Student: The target is a DUF6875 domain-containing protein from Nocardia, possibly just one domain: MSERVIGPRSGLQWVSLGDKSLSMCTAARSTVTSFKSWADRFLTQPCDDLGRDGPVCPYVRPSTRRDLLWLGQVPAVRPRLSWMRTIIEDALEIYPELPTGNGSSTSVLRGLITVFPNLGDYSLIDDLHAEFKSSFVERGFMLGQFYPGCDQPGLWNKEFRPLDAPLPMLVVRTMMTTDFPFLLDRTEWMDAYVRKFAPMIPAHVRSVVVGRLTSRADAPVPAYEVQPEDSACPLPAR

The starting minibinder, 73 residues long, is: MSKDLKIKTKFITYDFDFDDKEANKKIYKKALEEYLDFIENFDDDENFEEIILAYGIVLLLAYLLSKEPFSFF

Co-folded model of the target and the binder:
């Protein structure tokens, strides 16, 4: 079923990447084609520089097969920052309401992609990410920034640039248990992580896990700590 | 072993020895391989979230008990 989700404040439309009308629409077709091409040649593939086995993002292929990725675009060359804020506020509100497809258990694979295909000033992407990340984390989501030349290092290899993408974009996904390395810098982020996952941890392990997580949040940071900007990924951590 | 913990995923039971950092590093590497393989190959959508949560808990605990450099994450 082809669906469109509309931002209540911005009027922006996000559409499923599996929507045939989107892939036939000339205005959106170039952006969707560029995203899919990049995802197919990079995100779904292993990479020697990644620093671990497996694809750069393990979730993109299963999400795509299930039509769980939603894309909206903002074609303006110089969008007003207040307009971009309104769009990201809408993304925060609509993400949990996205269609779950045929299975509620795979709803965690949903991704909401907002592309700014003609944006000339990528600092606006970084500014929005910094402004909104805590709001997404508080609700058990993650916010990722991507743009040409993005210099954020990879989690397993500091020389790897997983966020260097051909399209400027902000991506919302669900927080996964494997995201904790991206959340260590701020106590409120680790609090949100623990609130989300501690009830799901077996009782006899829970105090050990929670105690170690809160103790590590106060401990000196290892030299390889991932900064908040480094936690961004279109889909769950790589 | 009675002081320690077993966690079962869909396919494998992981036995933690809280004091053996090298064993816990091996658990992390093994669980990560299984996690990635599961995500790539699963066709049981009904239980997906439960299974990735179980693997995620194994990975989280193995990391915390190993005190590994973040280069493994």
């Amino acid at each position: 079923m082809s669906e469109r989700v509309i931002g209540p404040r911005s009027g922006l439309q996000w559409v499923s990447l599996g929507d045939k009308s989107l892939s036939m629409c000339t205005a959106a077709r170039s952006t969707v084609t560029s995203f899919k091409s990049w995802a197919d040649r990079f995100l779904t593939q292993p990479c020697d520089d990644l620093g671990r086995d497996g694809p750069v993002c393990p979730y993109v292929r299963p999400s795509t097969r299930r039509d769980l990725l939603w894309l909206g675009q903002v074609p303006a060359v110089r969008p007003r920052l207040s307009w971009m804020r309104t769009i990201i506020e809408d993304a925060l509100e609509i993400y949990p309401e996205l269609p779950t497809g045929n299975g509620s258990s795979t709803s965690v694979l949903r991704g909401l992609i907002t592309v700014f295909p003609n944006l000339g000033d990528y600092s606006l992407i970084d500014d929005l990410h910094a402004e909104f990340k805590s709001s997404f984390v508080e609700r058990g989501f993650m916010l990722g920034q991507f743009y040409p030349g993005c210099d954020q290092p990879g989690l397993w290899n500091k020389e790897f640039r997983p966020l260097d993408a051909p399209l400027p974009m902000l991506v919302v996904r669900t927080m996964m248990t494997t995201d904790f390395p991206f959340l260590l810098d701020r106590t409120e982020w680790m609090d949100a992580y623990v609130r989300k996952f501690a009830p799901m941890i077996p009782a006899h392990v829970r105090s050990v896990v929670v105690g170690r997580l809160t103790s590590r949040a106060d401990a000196p940071v290892p030299a390889y700590e991932v900064q908040p900007e480094d936690s961004a990924c279109p889909l769950p951590a790589r | 072993m009675s002081k320690d913990l077993k966690i079962k995923t869909k396919f494998i039971t992981y036995d933690f020895d809280f004091d053996d950092k090298e064993a816990n590093k091996k658990i992390y590497k093994k669980a990560l391989e299984e996690y990635l393989d599961f995500i790539e190959n699963f066709d049981d959508d009904e239980n997906f979230e439960e299974i990735i949560l179980a693997y995620g808990i194994v990975l989280l605990l193995a990391y915390l008990l190993s005190k590994e450099p973040f280069s493994f994450f």

What is the site like?

Tutor: The binder's first helix meets target Pro58 and Tyr59, the following loop meets target Arg66, Ser105 and Thr106, and the second helix covers a hydrophobic surface around target Phe180 and Leu213. All structures and binding outcomes here are computed predictions, not measurements. Below, replaced residues are the binder's, and the residues they touch are the target's.

Student: Leu53 touches Met200, and Leu60 sits against Phe180, Tyr193, Val209 and Leu213. Is Leu53Asn with Leu60Ala harmful or helpful?

Tutor: Very harmful, the prediction says. No reliable pose emerges, plausibly because both replacements remove hydrophobic surface.

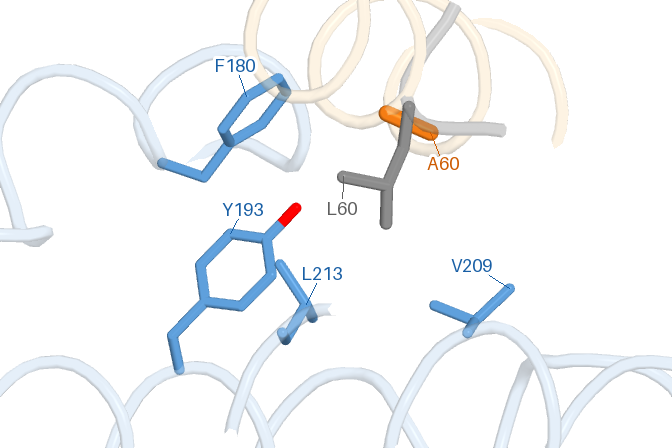
Leu60Ala, old side chain gray and new orange, with target Phe180, Tyr193, Val209 and Leu213 in blue. In every panel, a dashed line is a polar contact in that particular model; the text goes by what most predictions agree on, which may be fewer bonds.

Student: What is the expected effect of Leu60Ala with Phe73Tyr, at a tail position lacking steady contacts?

Tutor: Expected binding drops sharply. The pose shifts and Ala60 reaches only Phe180, suggesting alanine is too small for that patch. Tyr73 finds no lasting partner.

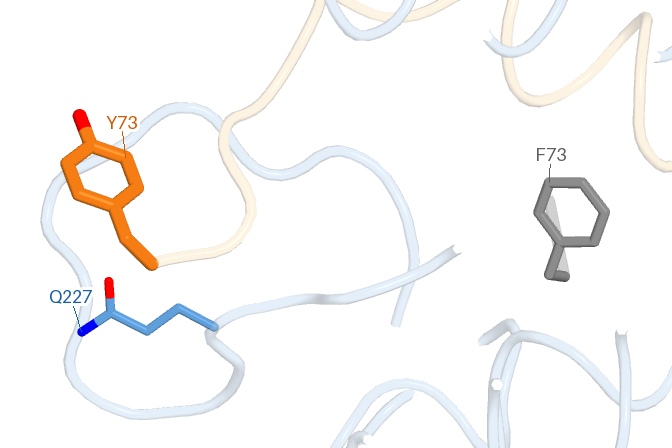
Phe73Tyr with target Gln227.

Student: Hypothetically, would Leu60Arg with Phe73Leu, at those same positions, bind worse or better?

Tutor: Far worse, as modelled, with no dependable pose. A charge probably suits the hydrophobic patch poorly.

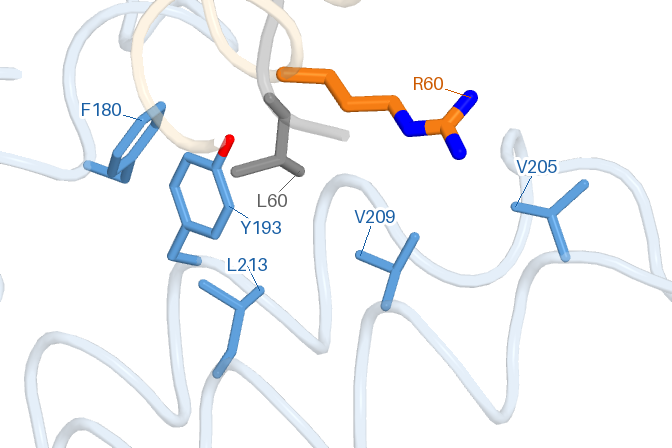
Leu60Arg with target Phe180, Tyr193, Val209 and Leu213.

Student: Ile39 touches Pro58 and Tyr59, and Ile52 touches Met176. Can a mutant with Ile39Tyr, Ile52Phe and Phe73Met out-bind the baseline?

Tutor: No, it is predicted to fall far short. Tyr39 trades Pro58 for Leu109, Phe52 makes a backbone hydrogen bond to Thr177, and Met73 meets Trp156. The larger rings may displace the binder, which loses backbone hydrogen bonds to target Ser105.

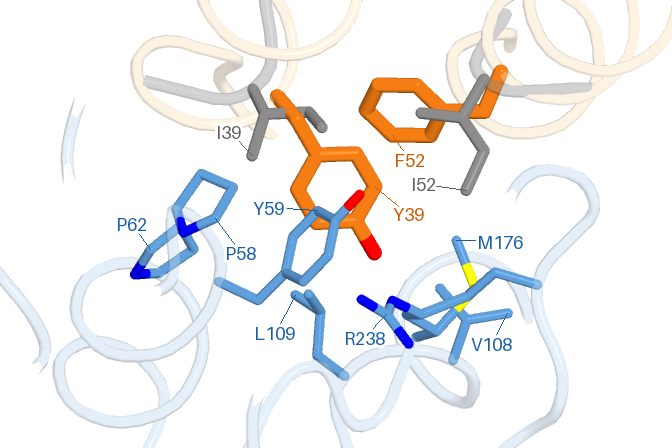
Ile39Tyr and Ile52Phe with target Pro58, Tyr59, Leu109 and Met176.

Student: Glu40 grazes Arg65. Is binding impaired by Ile39Tyr with Glu40Phe?

Tutor: Yes, severely, in the prediction. The pose is uncertain, so crowding by two new rings on the first helix is only a guess.

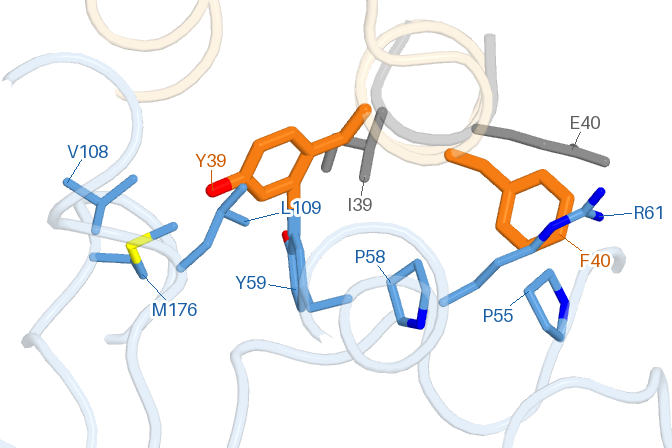
Ile39Tyr and Glu40Phe with target Pro58, Tyr59 and Arg61.

Student: Asp45 touches Thr106 and forms a salt bridge with Arg66, while Leu61 brushes Val205 and Val209. Is Asp45Thr with Leu61Pro harmful or helpful?

Tutor: Harmful, as computed. Thr45 makes a backbone hydrogen bond to Ser105 but no salt bridge, and Pro61 has no steady partner. The lost charge may matter, or proline may distort the second helix.

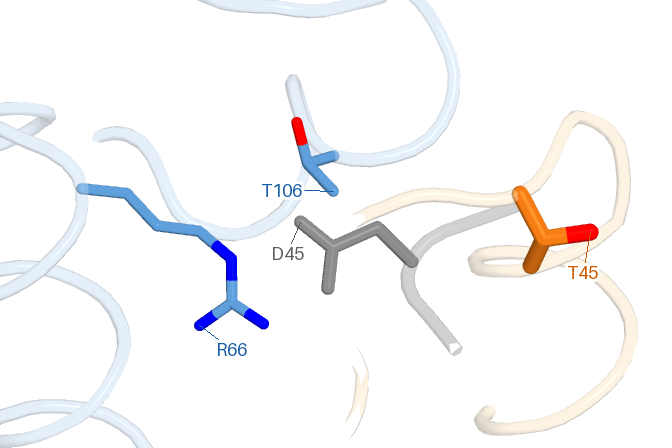
Asp45Thr with target Arg66 and Thr106.

Student: What effect is expected from Asp45Trp, at that salt bridge, with Phe73Trp on the free tail?

Tutor: Essentially none on predicted binding, so the starting design remains the baseline. Trp45 still touches Arg66 and Thr106, while Trp73 reaches Tyr59, Leu155, Thr178 and Phe182. New tail contacts may offset the missing bridge.

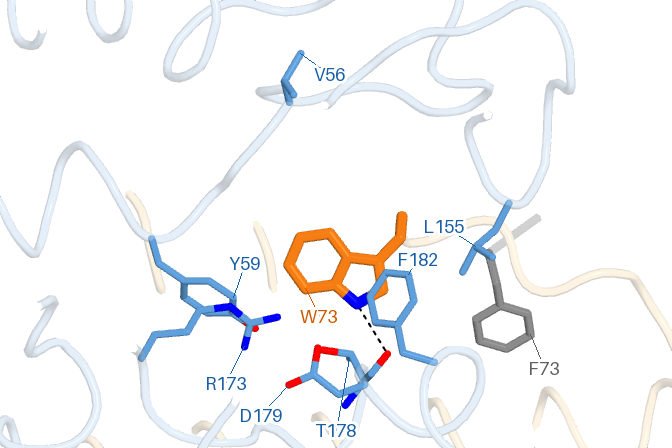
Phe73Trp with target Tyr59, Leu155, Thr178 and Phe182.

Student: Lys3 has no regular partner, and Ser71 skims Trp156. Would Lys3Leu with Ser71Asp make binding worse or better?

Tutor: Better, in the model, and this becomes the baseline. Neither new residue holds a contact. The pose shifts and binder Ile57 gains target Met200, but other contacts vanish, leaving the gain unexplained.

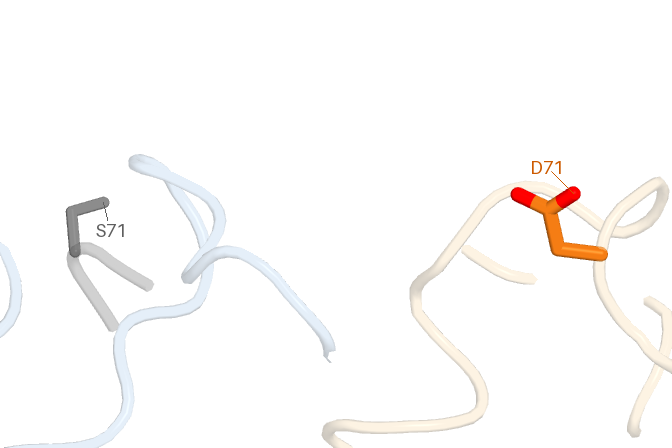
Ser71Asp, with no target residue near enough to draw.

Student: Tyr35 hydrogen-bonds to Tyr59, and Gly56 grazes Thr177. Can Tyr35Leu with Gly56Tyr out-bind the new baseline?

Tutor: No, predicted binding falls far short, without a trustworthy pose. Leucine cannot make that hydrogen bond, and tyrosine may not fit where glycine sits.

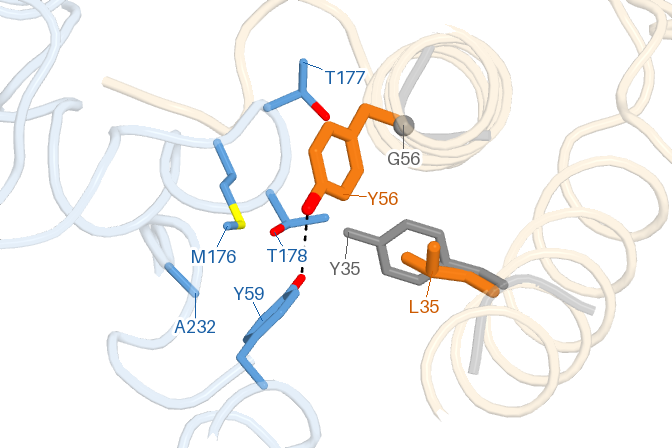
Gly56Tyr and Tyr35Leu with target Tyr59, Thr177 and Thr178.

Student: Ile39 rests on Pro58 and Tyr59, Glu50 brushes Ser105, and Leu60 now touches Phe180, Val209 and Leu213. Is binding impaired by Ile39Leu, Glu50Gln and Leu60Trp together?

Tutor: Yes, heavily, as modelled. Leu39 and Gln50 keep the old contacts, but Trp60 only skims Phe180, Ile201 and Val209 in a shifted pose. It is probably too bulky to settle in.

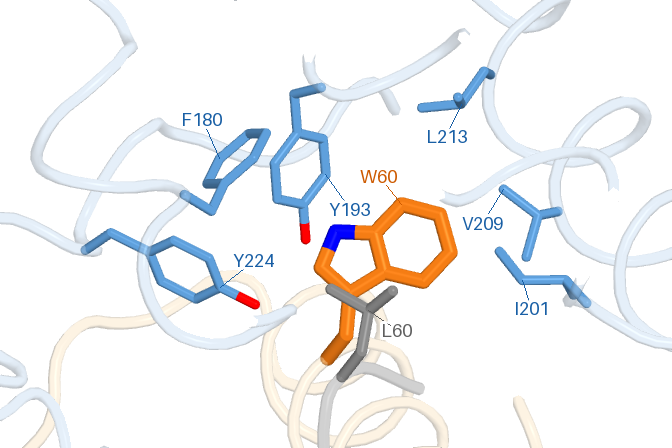
Leu60Trp with target Phe180, Ile201, Val209 and Leu213.

Student: Tyr28 lightly touches Gln227, Pro228 and Glu229. Is Tyr28Trp with Ile39Lys harmful or helpful?

Tutor: Very harmful, by prediction, with no convincing pose. Lysine may be a poor substitute for nonpolar packing against target Pro58 and Tyr59.

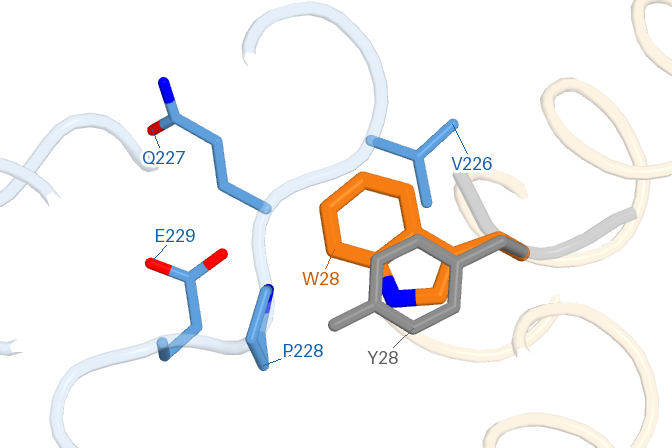
Tyr28Trp with target Gln227, Pro228 and Glu229.

Student: Ile7 touches Pro202, Leu32 touches Arg52 and Glu229, and Gly56 lies by Thr177. What should I expect from Ile7Tyr, Leu32Gln and Gly56Ser?

Tutor: Binding is expected to diminish. Tyr7 adds Val205 and Ser56 hydrogen-bonds to Thr177, but Gln32 loses Glu229. The binder shifts and sheds packing against target Phe197 and Met200, perhaps outweighing those gains.

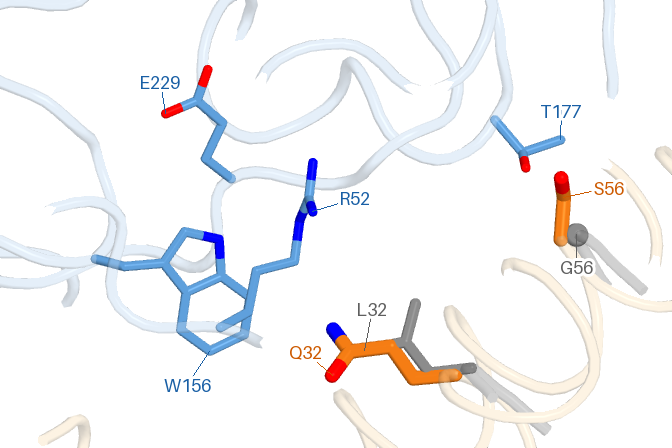
Leu32Gln and Gly56Ser with target Arg52, Thr177 and Glu229.

Student: Asp45 still pairs with Arg66, and Phe73 remains free. Would Asp45Asn with Phe73Tyr bind worse or better?

Tutor: Far worse, as predicted, with an unresolved pose. Asparagine forfeits the salt bridge, but so does the tolerated Trp45 mutant, so that is at most a partial explanation.

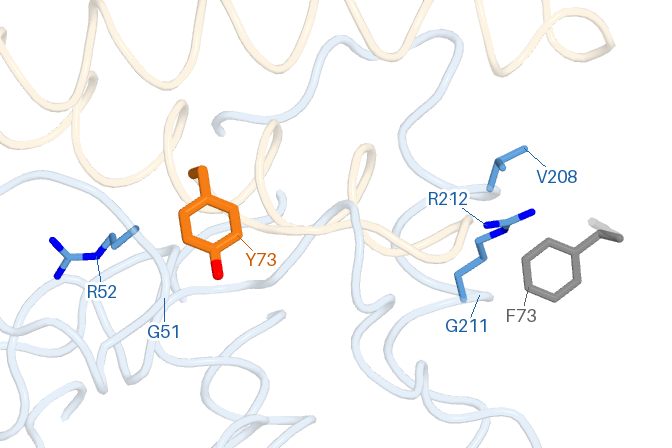
Phe73Tyr with target Gly51, Arg52, Val208 and Arg212.

Student: Leu53 touches Phe197 and Met200, and Lys67 grazes Arg212. Can Leu53Glu, Lys67Gly and Phe73Tyr together out-bind the baseline?

Tutor: Yes, in the prediction they can, and all three are carried forward. Glu53 keeps both partners, while Gly67 has none. In a shifted pose, Tyr73 nestles among Leu50, Val56, Gly154, Leu155, Phe160, Pro162 and Phe182, hydrogen-bonding to the Leu155 backbone and pairing backbones with Val56. Glycine's flexibility may let the tail get there. Tyrosine is evidently not sufficient, given the earlier mutants carrying it.

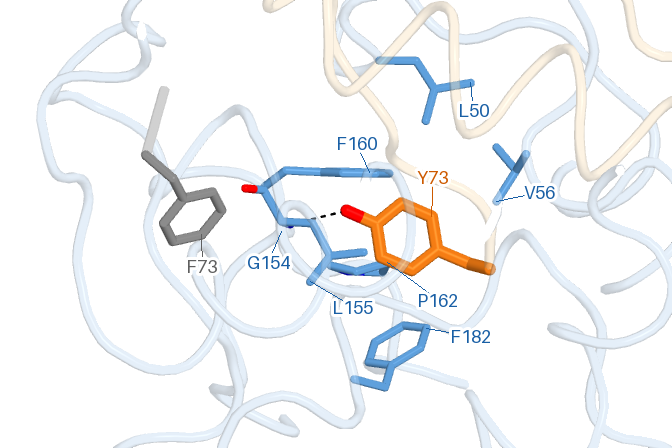
Phe73Tyr with target Leu50, Val56, Leu155, Phe160 and Phe182.

Student: Thr9 has no steady contact, Leu65 brushes Arg212, and Phe70 now lies on Thr178 and Pro181. Is binding impaired by Thr9Ser, Leu65Ile and Phe70Ala?

Tutor: Yes, modelled binding is impaired. Ser9 and Ile65 behave like their predecessors, but Ala70 only grazes Trp156, so the missing ring is the likeliest cause.

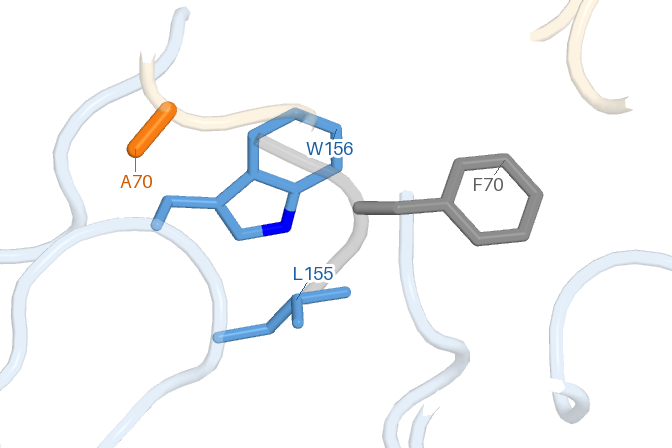
Phe70Ala with target Leu155 and Trp156.

Student: Lys6 skims His204, and Ile52 still touches Met176. Are Lys6Phe, Ile52Tyr and Phe70Thr together harmful or helpful?

Tutor: Harmful, as computed. Phe6 makes a backbone hydrogen bond to His204 and Tyr52 adds Val108, but Thr70 merely brushes Thr178, Phe180 and Pro181. Looser tail packing may contribute, as may binder Asp45 losing its salt bridge.

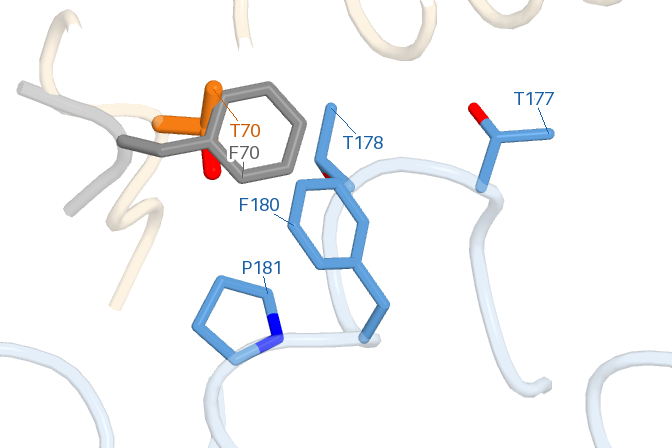
Phe70Thr with target Thr178, Phe180 and Pro181.

Student: Which design is best overall?

Tutor: The one carrying Lys3Leu, Leu53Glu, Lys67Gly, Ser71Asp and Phe73Tyr. It has a confidently modelled interface and is predicted to bind far better than the start: MSLDLKIKTKFITYDFDFDDKEANKKIYKKALEEYLDFIENFDDDENFEEIIEAYGIVLLLAYLLSGEPFDFY

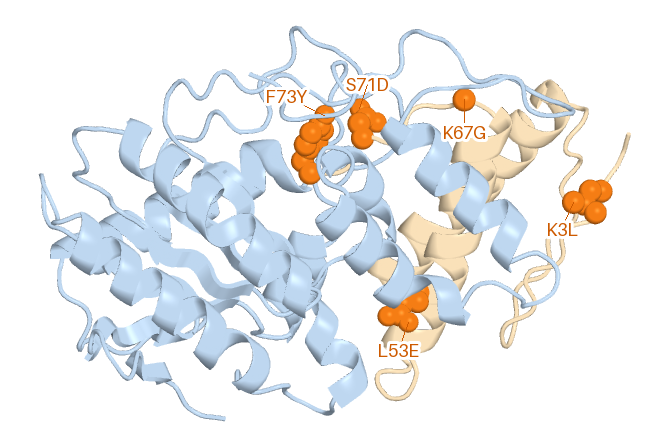
The final complex, target pale blue and binder pale orange, with changed side chains as orange spheres.

Student: What does this target want from a binder?

Tutor: Since no replacement appears alone, these are inferences. The predictions favor medium-sized hydrophobic side chains on the helices: Leu60 against target Phe180 and Leu213, and Ile39 against target Pro58 and Tyr59. They favor keeping Tyr35 hydrogen-bonded to target Tyr59, Asp45 paired with target Arg66, and the backbone bonds to target Ser105.

They also favor a docked tail, with aromatic Phe70 on target Thr178 and Pro181, acidic Asp71 forming a salt bridge with target Arg52, and Tyr73 in the pocket around target Leu155. They disfavor mutants with a tiny, charged or oversized residue at binder position 60, substitutes for Ile39, rings at 52 or 56, proline in the second helix, or a small side chain at 70.